# Nanobody replacements against ribosomal protein eS24

The target is eS24, a protein of the small ribosomal subunit, from Candidatus Bathyarchaeota. The site lies mainly on β-strands, where hydrophobic side chains sit among charged ones.

Target sequence: MEIKFVSVKKNPLLNRKEVDFLIEQYSTKTPSRLEVKRKIAAEMKSSEETVFVKKMKTLTGSNITVGIANIYETSKIAELIEPEHIKKRNLKKEKKEEEAKK

Starting nanobody (VHH, 115 residues): QVQLQESGGGLVQAGGSLRLSCAASGSISYPLIETWYRQAPGKQREWVATMLPFGYQHYASSVEGRFTLSRDNAKNTVYLQMNSLKPEDTAVYYCNLLDNGDDYWGQGTQVTVSS

Predicted complex (target, then binder):
Amino acid sequence: MEIKFVSVKKNPLLNRKEVDFLIEQYSTKTPSRLEVKRKIAAEMKSSEETVFVKKMKTLTGSNITVGIANIYETSKIAELIEPEHIKKRNLKKEKKEEEAKK
Amino acid sequence: QVQLQESGGGLVQAGGSLRLSCAASGSISYPLIETWYRQAPGKQREWVATMLPFGYQHYASSVEGRFTLSRDNAKNTVYLQMNSLKPEDTAVYYCNLLDNGDDYWGQGTQVTVSS
């Protein structure tokens, strides 16, 4: 998958970058939110814990996914600022494997 | 809670132009991803163009160079300027808005291009 950051805005009031991104993924499946989160962290040289994908939409028939993400300066700031429902969507997959919660 | 209303469709000769509007009302959660699709009779719905919140625009190859997105934020309205129209552009055009995880769709506006 190839990610393109088509807009990057700094929000110094919230100590974060706000990005618009585009993913071209011809002949492959729609990327998961966690795959996108990891790719953004790698490309921005940031921790996965500071990256939050807010919205993603695959453009049917195009193999293009567009989205919006926040990238915080630290995970501590992210925990304080990012809305709880977004945090849950960004943690859903890997953190549930930690142990037999059930 | 978001209502979308498309307008500006109609009958036009090949080579002509139309401007479609998509007006959004209701409780809108910004930022938004705004998209146009079209569907011709007997065919699957086809992506046409997308505008990202900071103004980045992306177009299907079949319309690139002929169609242009723009936005009037004061009116919560996105426009699709369609130039050099071809009979193949004949379809019902739908606007779509991705808001806080929910997709909203308009009713569609008919565009008919005669040769």

Numbering runs sequentially along each chain and follows no antibody scheme. All structures and outcomes here are computed rather than measured, so real binding may differ.

At the start, the binder's CDR2 covers target V6, D20, L22, V66 and I68. CDR1 meets target K55, V66 and I68, CDR3 reaches target K57, and framework W47 rests on target L59 and I64. This design is the first running best.

## Mutant 1: P31->R

For the P31->R mutant, we'd expect binding to be weaker than the running best's. In CDR1, P31 lies against target I68, and its backbone hydrogen-bonds to target K55. With arginine there, the binder cannot be placed reliably, so no new contacts explain the loss. The starting design stays.

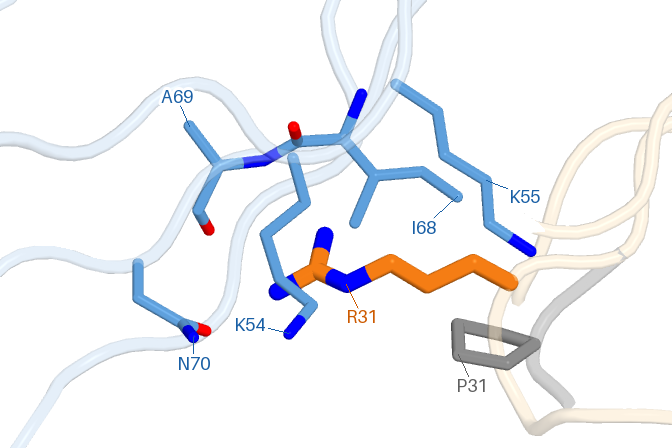
P31->R overlaid on the earlier pose, with the old side chain in gray, the new one in orange, and target residues including K55, I68 and N70 in blue. These views use one predicted model apiece and draw its polar contacts as dashes; the text follows the consensus of the predictions, so the two can differ.

## Mutant 2: P53->W/N96->Y

Let's talk about P53->W/N96->Y. It is predicted to hurt binding. P53 in CDR2 touches target I68, and N96 in CDR3 hydrogen-bonds to target K57. The mutant has no dependable binding geometry. Either large ring may crowd a space that suits a smaller residue, but their effects cannot be separated. Neither is kept.

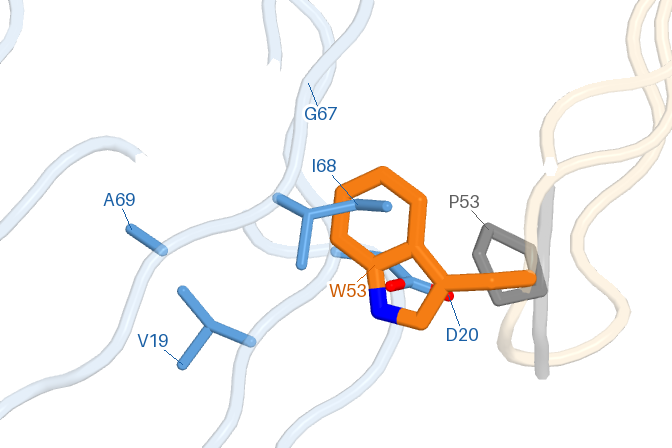
P53->W overlaid on the earlier pose, near target D20, G67 and I68.

## Mutant 3: L52->W/Y56->I

Consider L52->W/Y56->I. Relative to the running best, predicted affinity is lowered. Both positions are in CDR2, where L52 contacts target D20 and V66, and Y56 contacts target V6 and L22. How the mutant docks is uncertain. Tryptophan may be too bulky, or isoleucine may fail to replace the tyrosine ring. The pair is dropped.

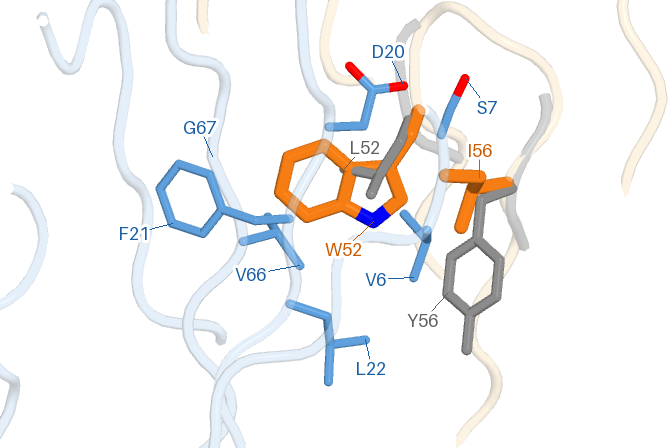
L52->W/Y56->I overlaid on the earlier pose, with target V6, D20, L22 and V66.

## Mutant 4: L52->F/N100->E

Think of L52->F/N100->E as a predicted upgrade to binding. F52 keeps leucine's contacts with target D20 and V66 and adds V6 and L22, suggesting that the flat ring covers this mostly hydrophobic patch more fully.

In CDR3, N100 only grazes target K55, H85 and R89. E100 leans on that lysine, hydrogen-bonds to the histidine, and bonds to the arginine through its backbone. Elsewhere, binder I33 meets target G67, binder Y37 meets target T60, and binder W47 forms a backbone-to-backbone hydrogen bond with the same threonine. This mutant alone cannot divide the credit, and both replacements enter the running best.

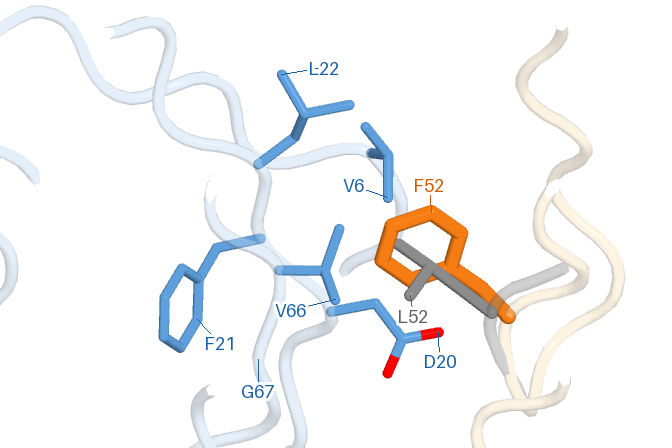
L52->F among target V6, D20, L22 and V66.

## Mutant 5: S29->T/F52->L

Prediction for S29->T/F52->L against the running best: worse. The backbone of S29 in CDR1 hydrogen-bonds to target K55, whereas T29 makes no lasting contact. Leucine at 52 gives up target V6 and L22. Binder H58 gains target I64, but binder I33, Y37 and Y56 lose their links to target G67, T60 and K4, respectively. Either replacement could contribute, and neither is carried forward.

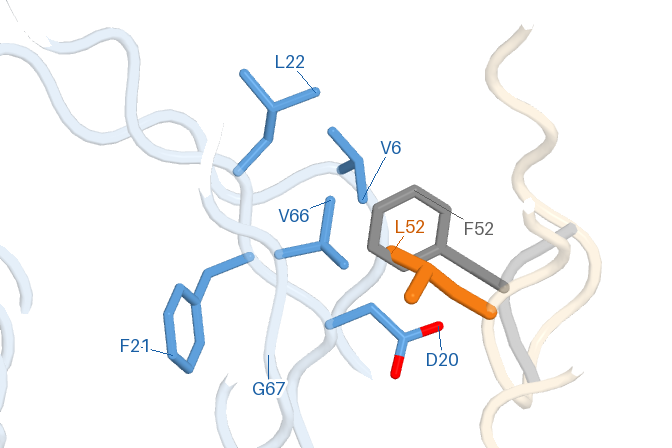
F52->L beside target V6, D20, L22 and V66.

## Mutant 6: T50->S/Y56->K

For T50->S/Y56->K, we'd expect binding to be much weaker than the running best's. T50 in CDR2 only brushes target L59, while Y56 lies on target V6 and hydrogen-bonds to target K4. No reliable complex emerges. Lysine would remove the ring and bring a positive charge near target K4, a plausible cost, though the serine is not tested alone. Both are discarded.

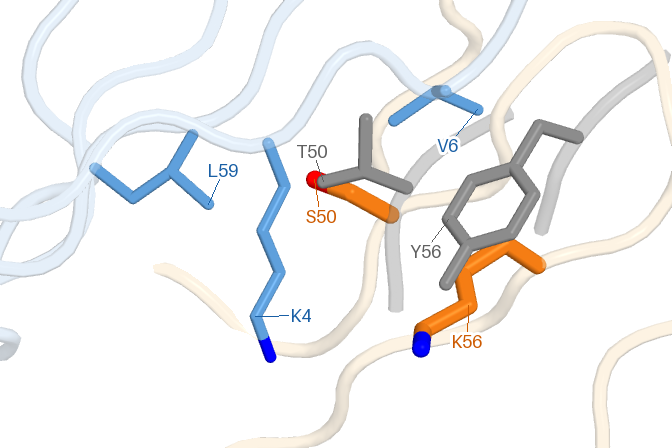
T50->S/Y56->K with target K4, V6 and L59.

## Mutant 7: Y30->N/Y56->I

Let's talk about Y30->N/Y56->I. It sharply hurts modelled binding. Y30 in CDR1 has only a glancing contact with target K55, whereas Y56 engages target K4 and V6. The mutant's placement is unresolved. Isoleucine lacks both the ring and the hydroxyl of Y56, which may matter, but the change at 30 could also contribute. Both tyrosines stay.

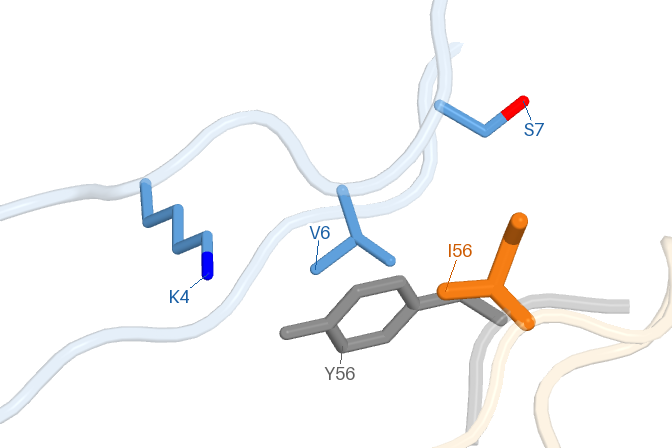
Y56->I near target K4, V6 and S7.

## Mutant 8: F52->L

Consider F52->L alone. Relative to the running best, computed affinity is lowered. Leucine still touches target D20 and V66 but no longer reaches V6 or L22. Binder H58 picks up target I64, while binder I33 loses target G67, binder P53 loses target D20, and binder Y56 loses its hydrogen bond to target K4. This reversal isolates a benefit of phenylalanine, which appears both to fill the patch and to help seat its neighbours. F52 stays.

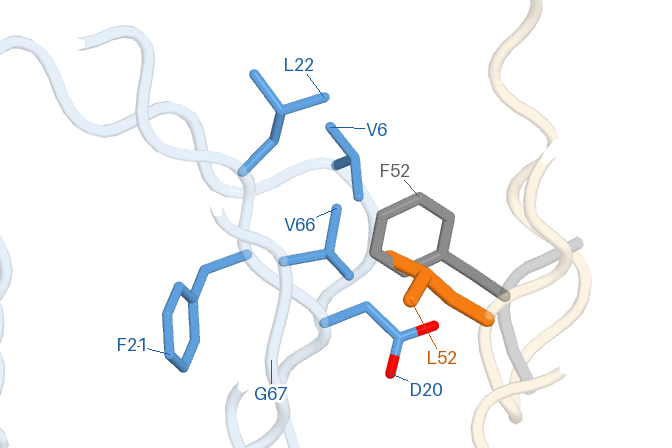
F52->L against target V6, D20, L22 and V66.

## Mutant 9: E100->D/D103->S

Think of E100->D/D103->S as roughly neutral for predicted binding. The shorter D100 keeps the backbone hydrogen bond to target R89 but loses target K55 and H85. Also in CDR3, S103 replaces aspartate's packing and salt bridge to target K57 with a hydrogen bond. These polar contacts seem adaptable, although the contacts do not explain why the losses cost so little. The running best is unchanged.

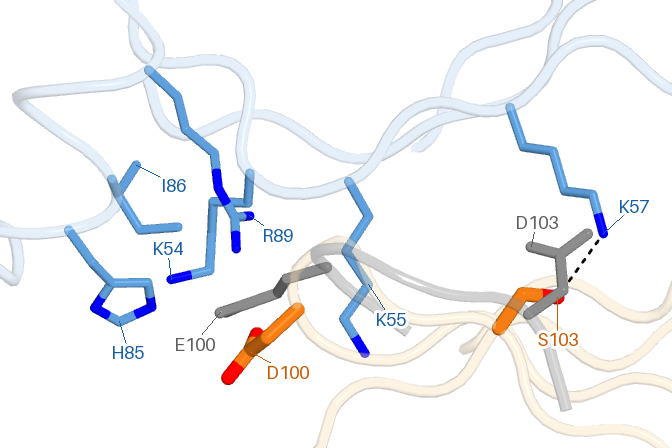
E100->D/D103->S with target K55, K57, H85 and R89.

## Mutant 10: F52->Y

Prediction for F52->Y against the running best: far worse. F52 sits among target V6, D20, L22 and V66, and adding a single hydroxyl leaves no trustworthy docking arrangement. The patch probably has little room for that group, or buries it without a suitable hydrogen-bond partner. Together with the leucine result, this suggests a narrow preference in size and polarity. Phenylalanine is retained.

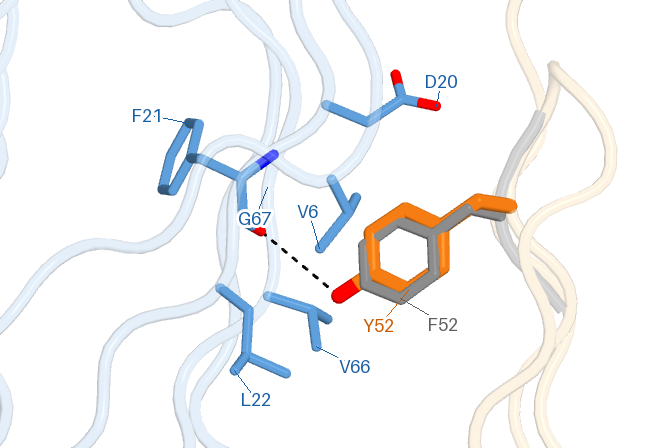
F52->Y among target V6, D20, L22 and V66.

## Mutant 11: P53->Y/D103->W

For P53->Y/D103->W, we'd expect weaker binding than the running best's. Y53 exchanges proline's packing against target D20 and I68 for a backbone hydrogen bond to that aspartate. W103 touches target K57 and L59 but cannot form the salt bridge that D103 makes with the lysine. Binder W47 also loses its backbone bond to target T60. The added bulk apparently fails to repay these losses, and neither replacement is kept.

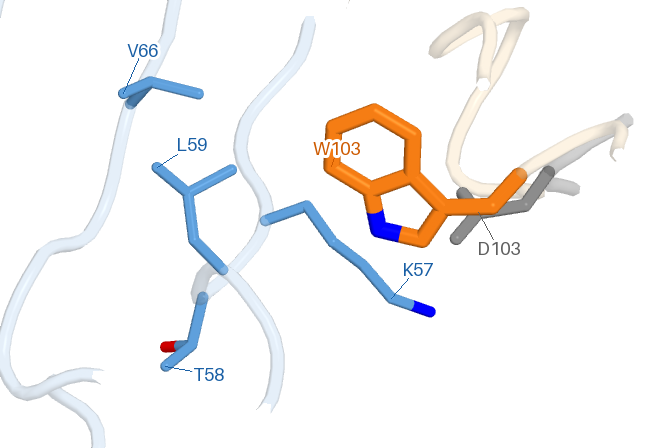
D103->W near target K57, T58, L59 and V66.

## Mutant 12: F52->N/F54->R

Let's talk about F52->N/F54->R. It is expected to hurt binding severely. F52 covers the central patch, while its CDR2 neighbour F54 lies along target S7, K9 and D20 and hydrogen-bonds to the aspartate through its backbone. The mutant settles into no clear pose. Trading both rings for polar side chains probably strips away much of this loop's packing. The running best stands.

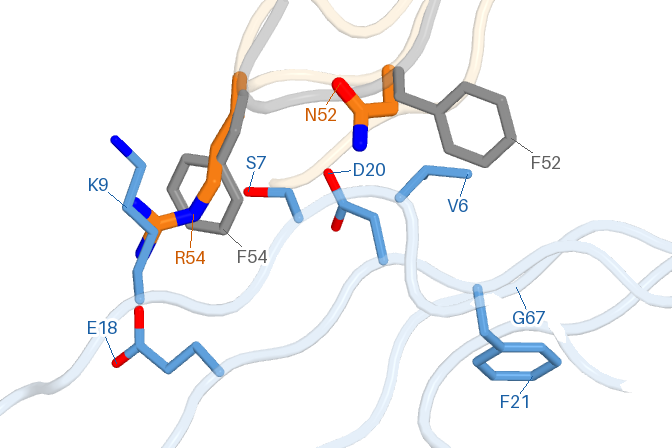
F52->N/F54->R overlaid on the earlier pose, with target V6, S7, K9, E18 and D20.

## Mutant 13: P31->L/L98->Q

Consider P31->L/L98->Q. Relative to the running best, predicted affinity is greatly lowered. P31 contacts target K55 and I68. L98 in CDR3 rests against target K55 and K57, with a backbone hydrogen bond to the former. The mutant's contacts cannot be assigned with confidence. Lysine's long hydrocarbon stem may suit leucine better than glutamine, but position 31 could share the cost. Neither change is adopted.

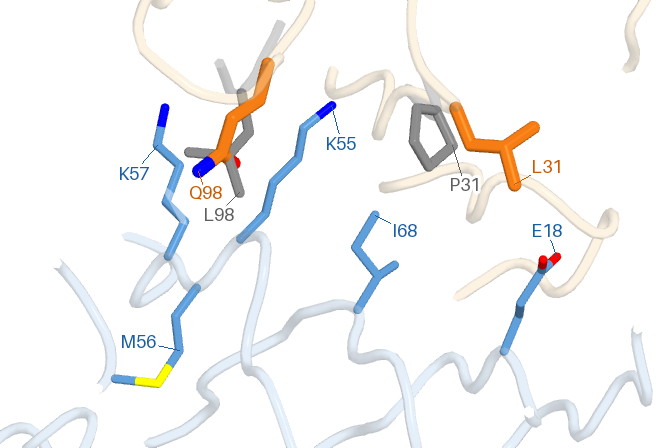
P31->L/L98->Q with target E18, K55, K57 and I68.

## Mutant 14: F52->Y/P53->Y

Think of F52->Y/P53->Y as a large downgrade to modelled binding. F52 and P53 together cover target V6, D20, L22, V66 and I68, and the double tyrosine yields no convincing complex. F52->Y alone already produces a large loss, so this says little about position 53. The pair is dropped.

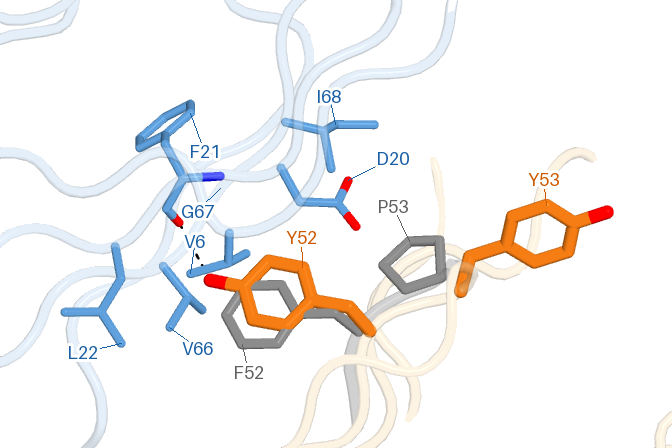
F52->Y/P53->Y beside target V6, D20, L22, V66 and I68.

## Mutant 15: P31->R

Prediction for P31->R against the running best: better. R31 gives up proline's backbone bond to target K55 but keeps target I68. It also lies against target E18 and hydrogen-bonds to target N70 and the backbones of target V19 and A69. Binder Y30 now touches target E18 and hydrogen-bonds to both it and target R16. Arginine's reach and multiple donors seem to outweigh the nearby like charge of target R16.

The same replacement loses in mutant 1, where F52 and E100 are absent. One or both may steady the binder enough for arginine to find these partners, so an outcome can depend on its background. R31 joins the running best.

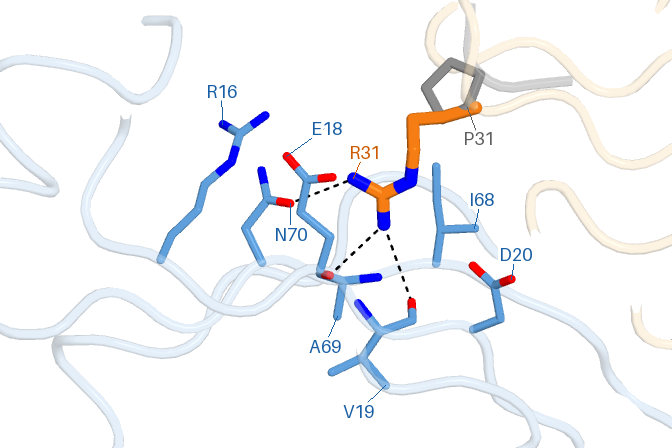
P31->R with target R16, E18, V19, I68, A69 and N70.

## Mutant 16: Y56->T/D99->I

For Y56->T/D99->I, we'd expect binding to be much weaker than the running best's. T56 retains tyrosine's contact with target V6 but loses the hydrogen bond to target K4. In CDR3, D99 only skims target K55, and I99 has no consistent partner. These small contact changes do not fully explain so large a drop. Losing the ring, or a negative charge near a basic surface, may contribute. Neither replacement is kept.

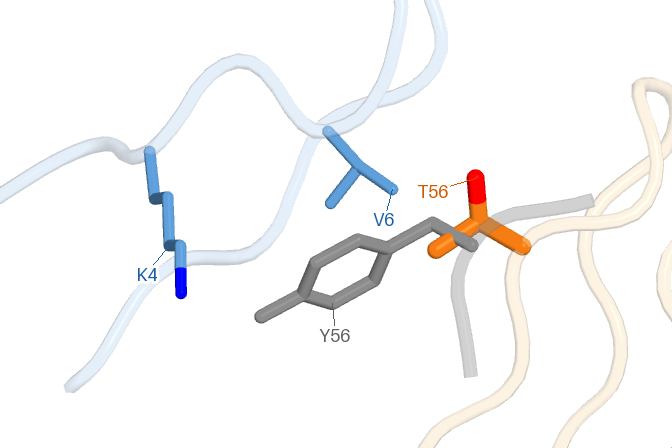
Y56->T next to target K4 and V6.

## Mutant 17: G101->D/D102->G

Let's talk about G101->D/D102->G. It is predicted to help binding. Before the swap, both CDR3 residues hardly reach target K55. Afterwards, D101 forms a salt bridge with target R89 and both touches and hydrogen-bonds to target H85, while the backbone of G102 bonds to target K55. Binder E100 gains target I86 and restores its backbone bond to target R89. Shifting the carboxylate seems to aim it at the target's helix, perhaps helped by glycine's flexibility. Both replacements are carried forward, with neither credited alone.

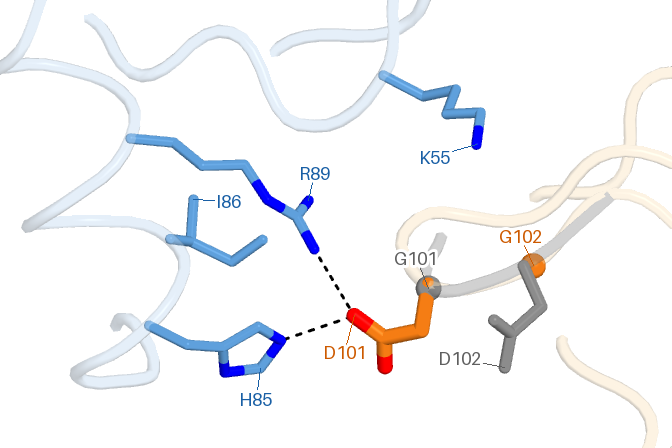
G101->D/D102->G with target K55, H85, I86 and R89.

## The resulting design

Mutant 17 is the overall best, carrying P31->R/L52->F/N100->E/G101->D/D102->G. It is predicted to bind far better than the start, and its interface is modelled with confidence.

Final sequence: QVQLQESGGGLVQAGGSLRLSCAASGSISYRLIETWYRQAPGKQREWVATMFPFGYQHYASSVEGRFTLSRDNAKNTVYLQMNSLKPEDTAVYYCNLLDEDGDYWGQGTQVTVSS

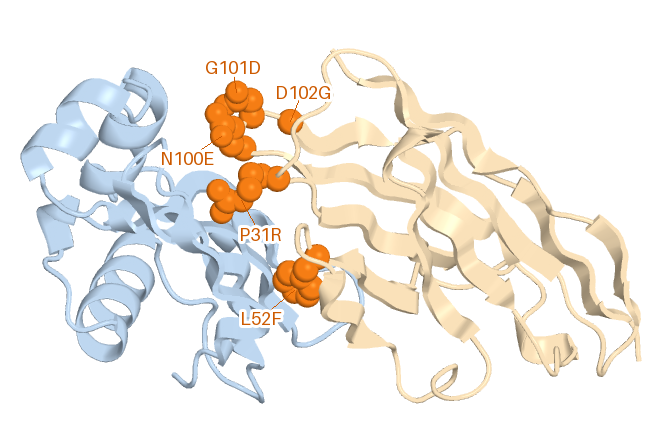
The whole final complex, with the target in pale blue, the binder in pale orange, and side chains that differ from the start as orange spheres.

## What this target wants from a binder

At the centre, the predictions favor phenylalanine at binder 52, spanning target V6, D20, L22 and V66. Single replacements support this directly: leucine covers less, and tyrosine fares far worse. Around it, the favored designs keep a compact P53 and aromatic F54 and Y56. Every mutant that replaces one of these loses, though always alongside another change. The hydrogen bond from binder Y56 to target K4 is absent from the final design, so the ring may matter more than the hydroxyl.

In CDR1, the predictions favor arginine at 31 once F52 and E100 are present, donating hydrogen bonds to the target's strands while binder Y30 engages target R16 and E18. Binder I33, Y37 and W47 add hydrophobic and aromatic packing, but alternatives there are untested.

In CDR3, they favor well-placed acidic side chains facing basic ones: binder E100 with target K54, binder D101 with target R89, and binder D103 with target K57. Binder L98 lies against target K55 and K57, and binder G102 supplies a backbone bond. Shorter polar residues at 100 and 103 are tolerated together.

The predictions argue against shrinking binder 52 or making it polar. Less directly, from paired replacements, they also discourage large rings at binder 53 and removing the aromatics at 54 and 56.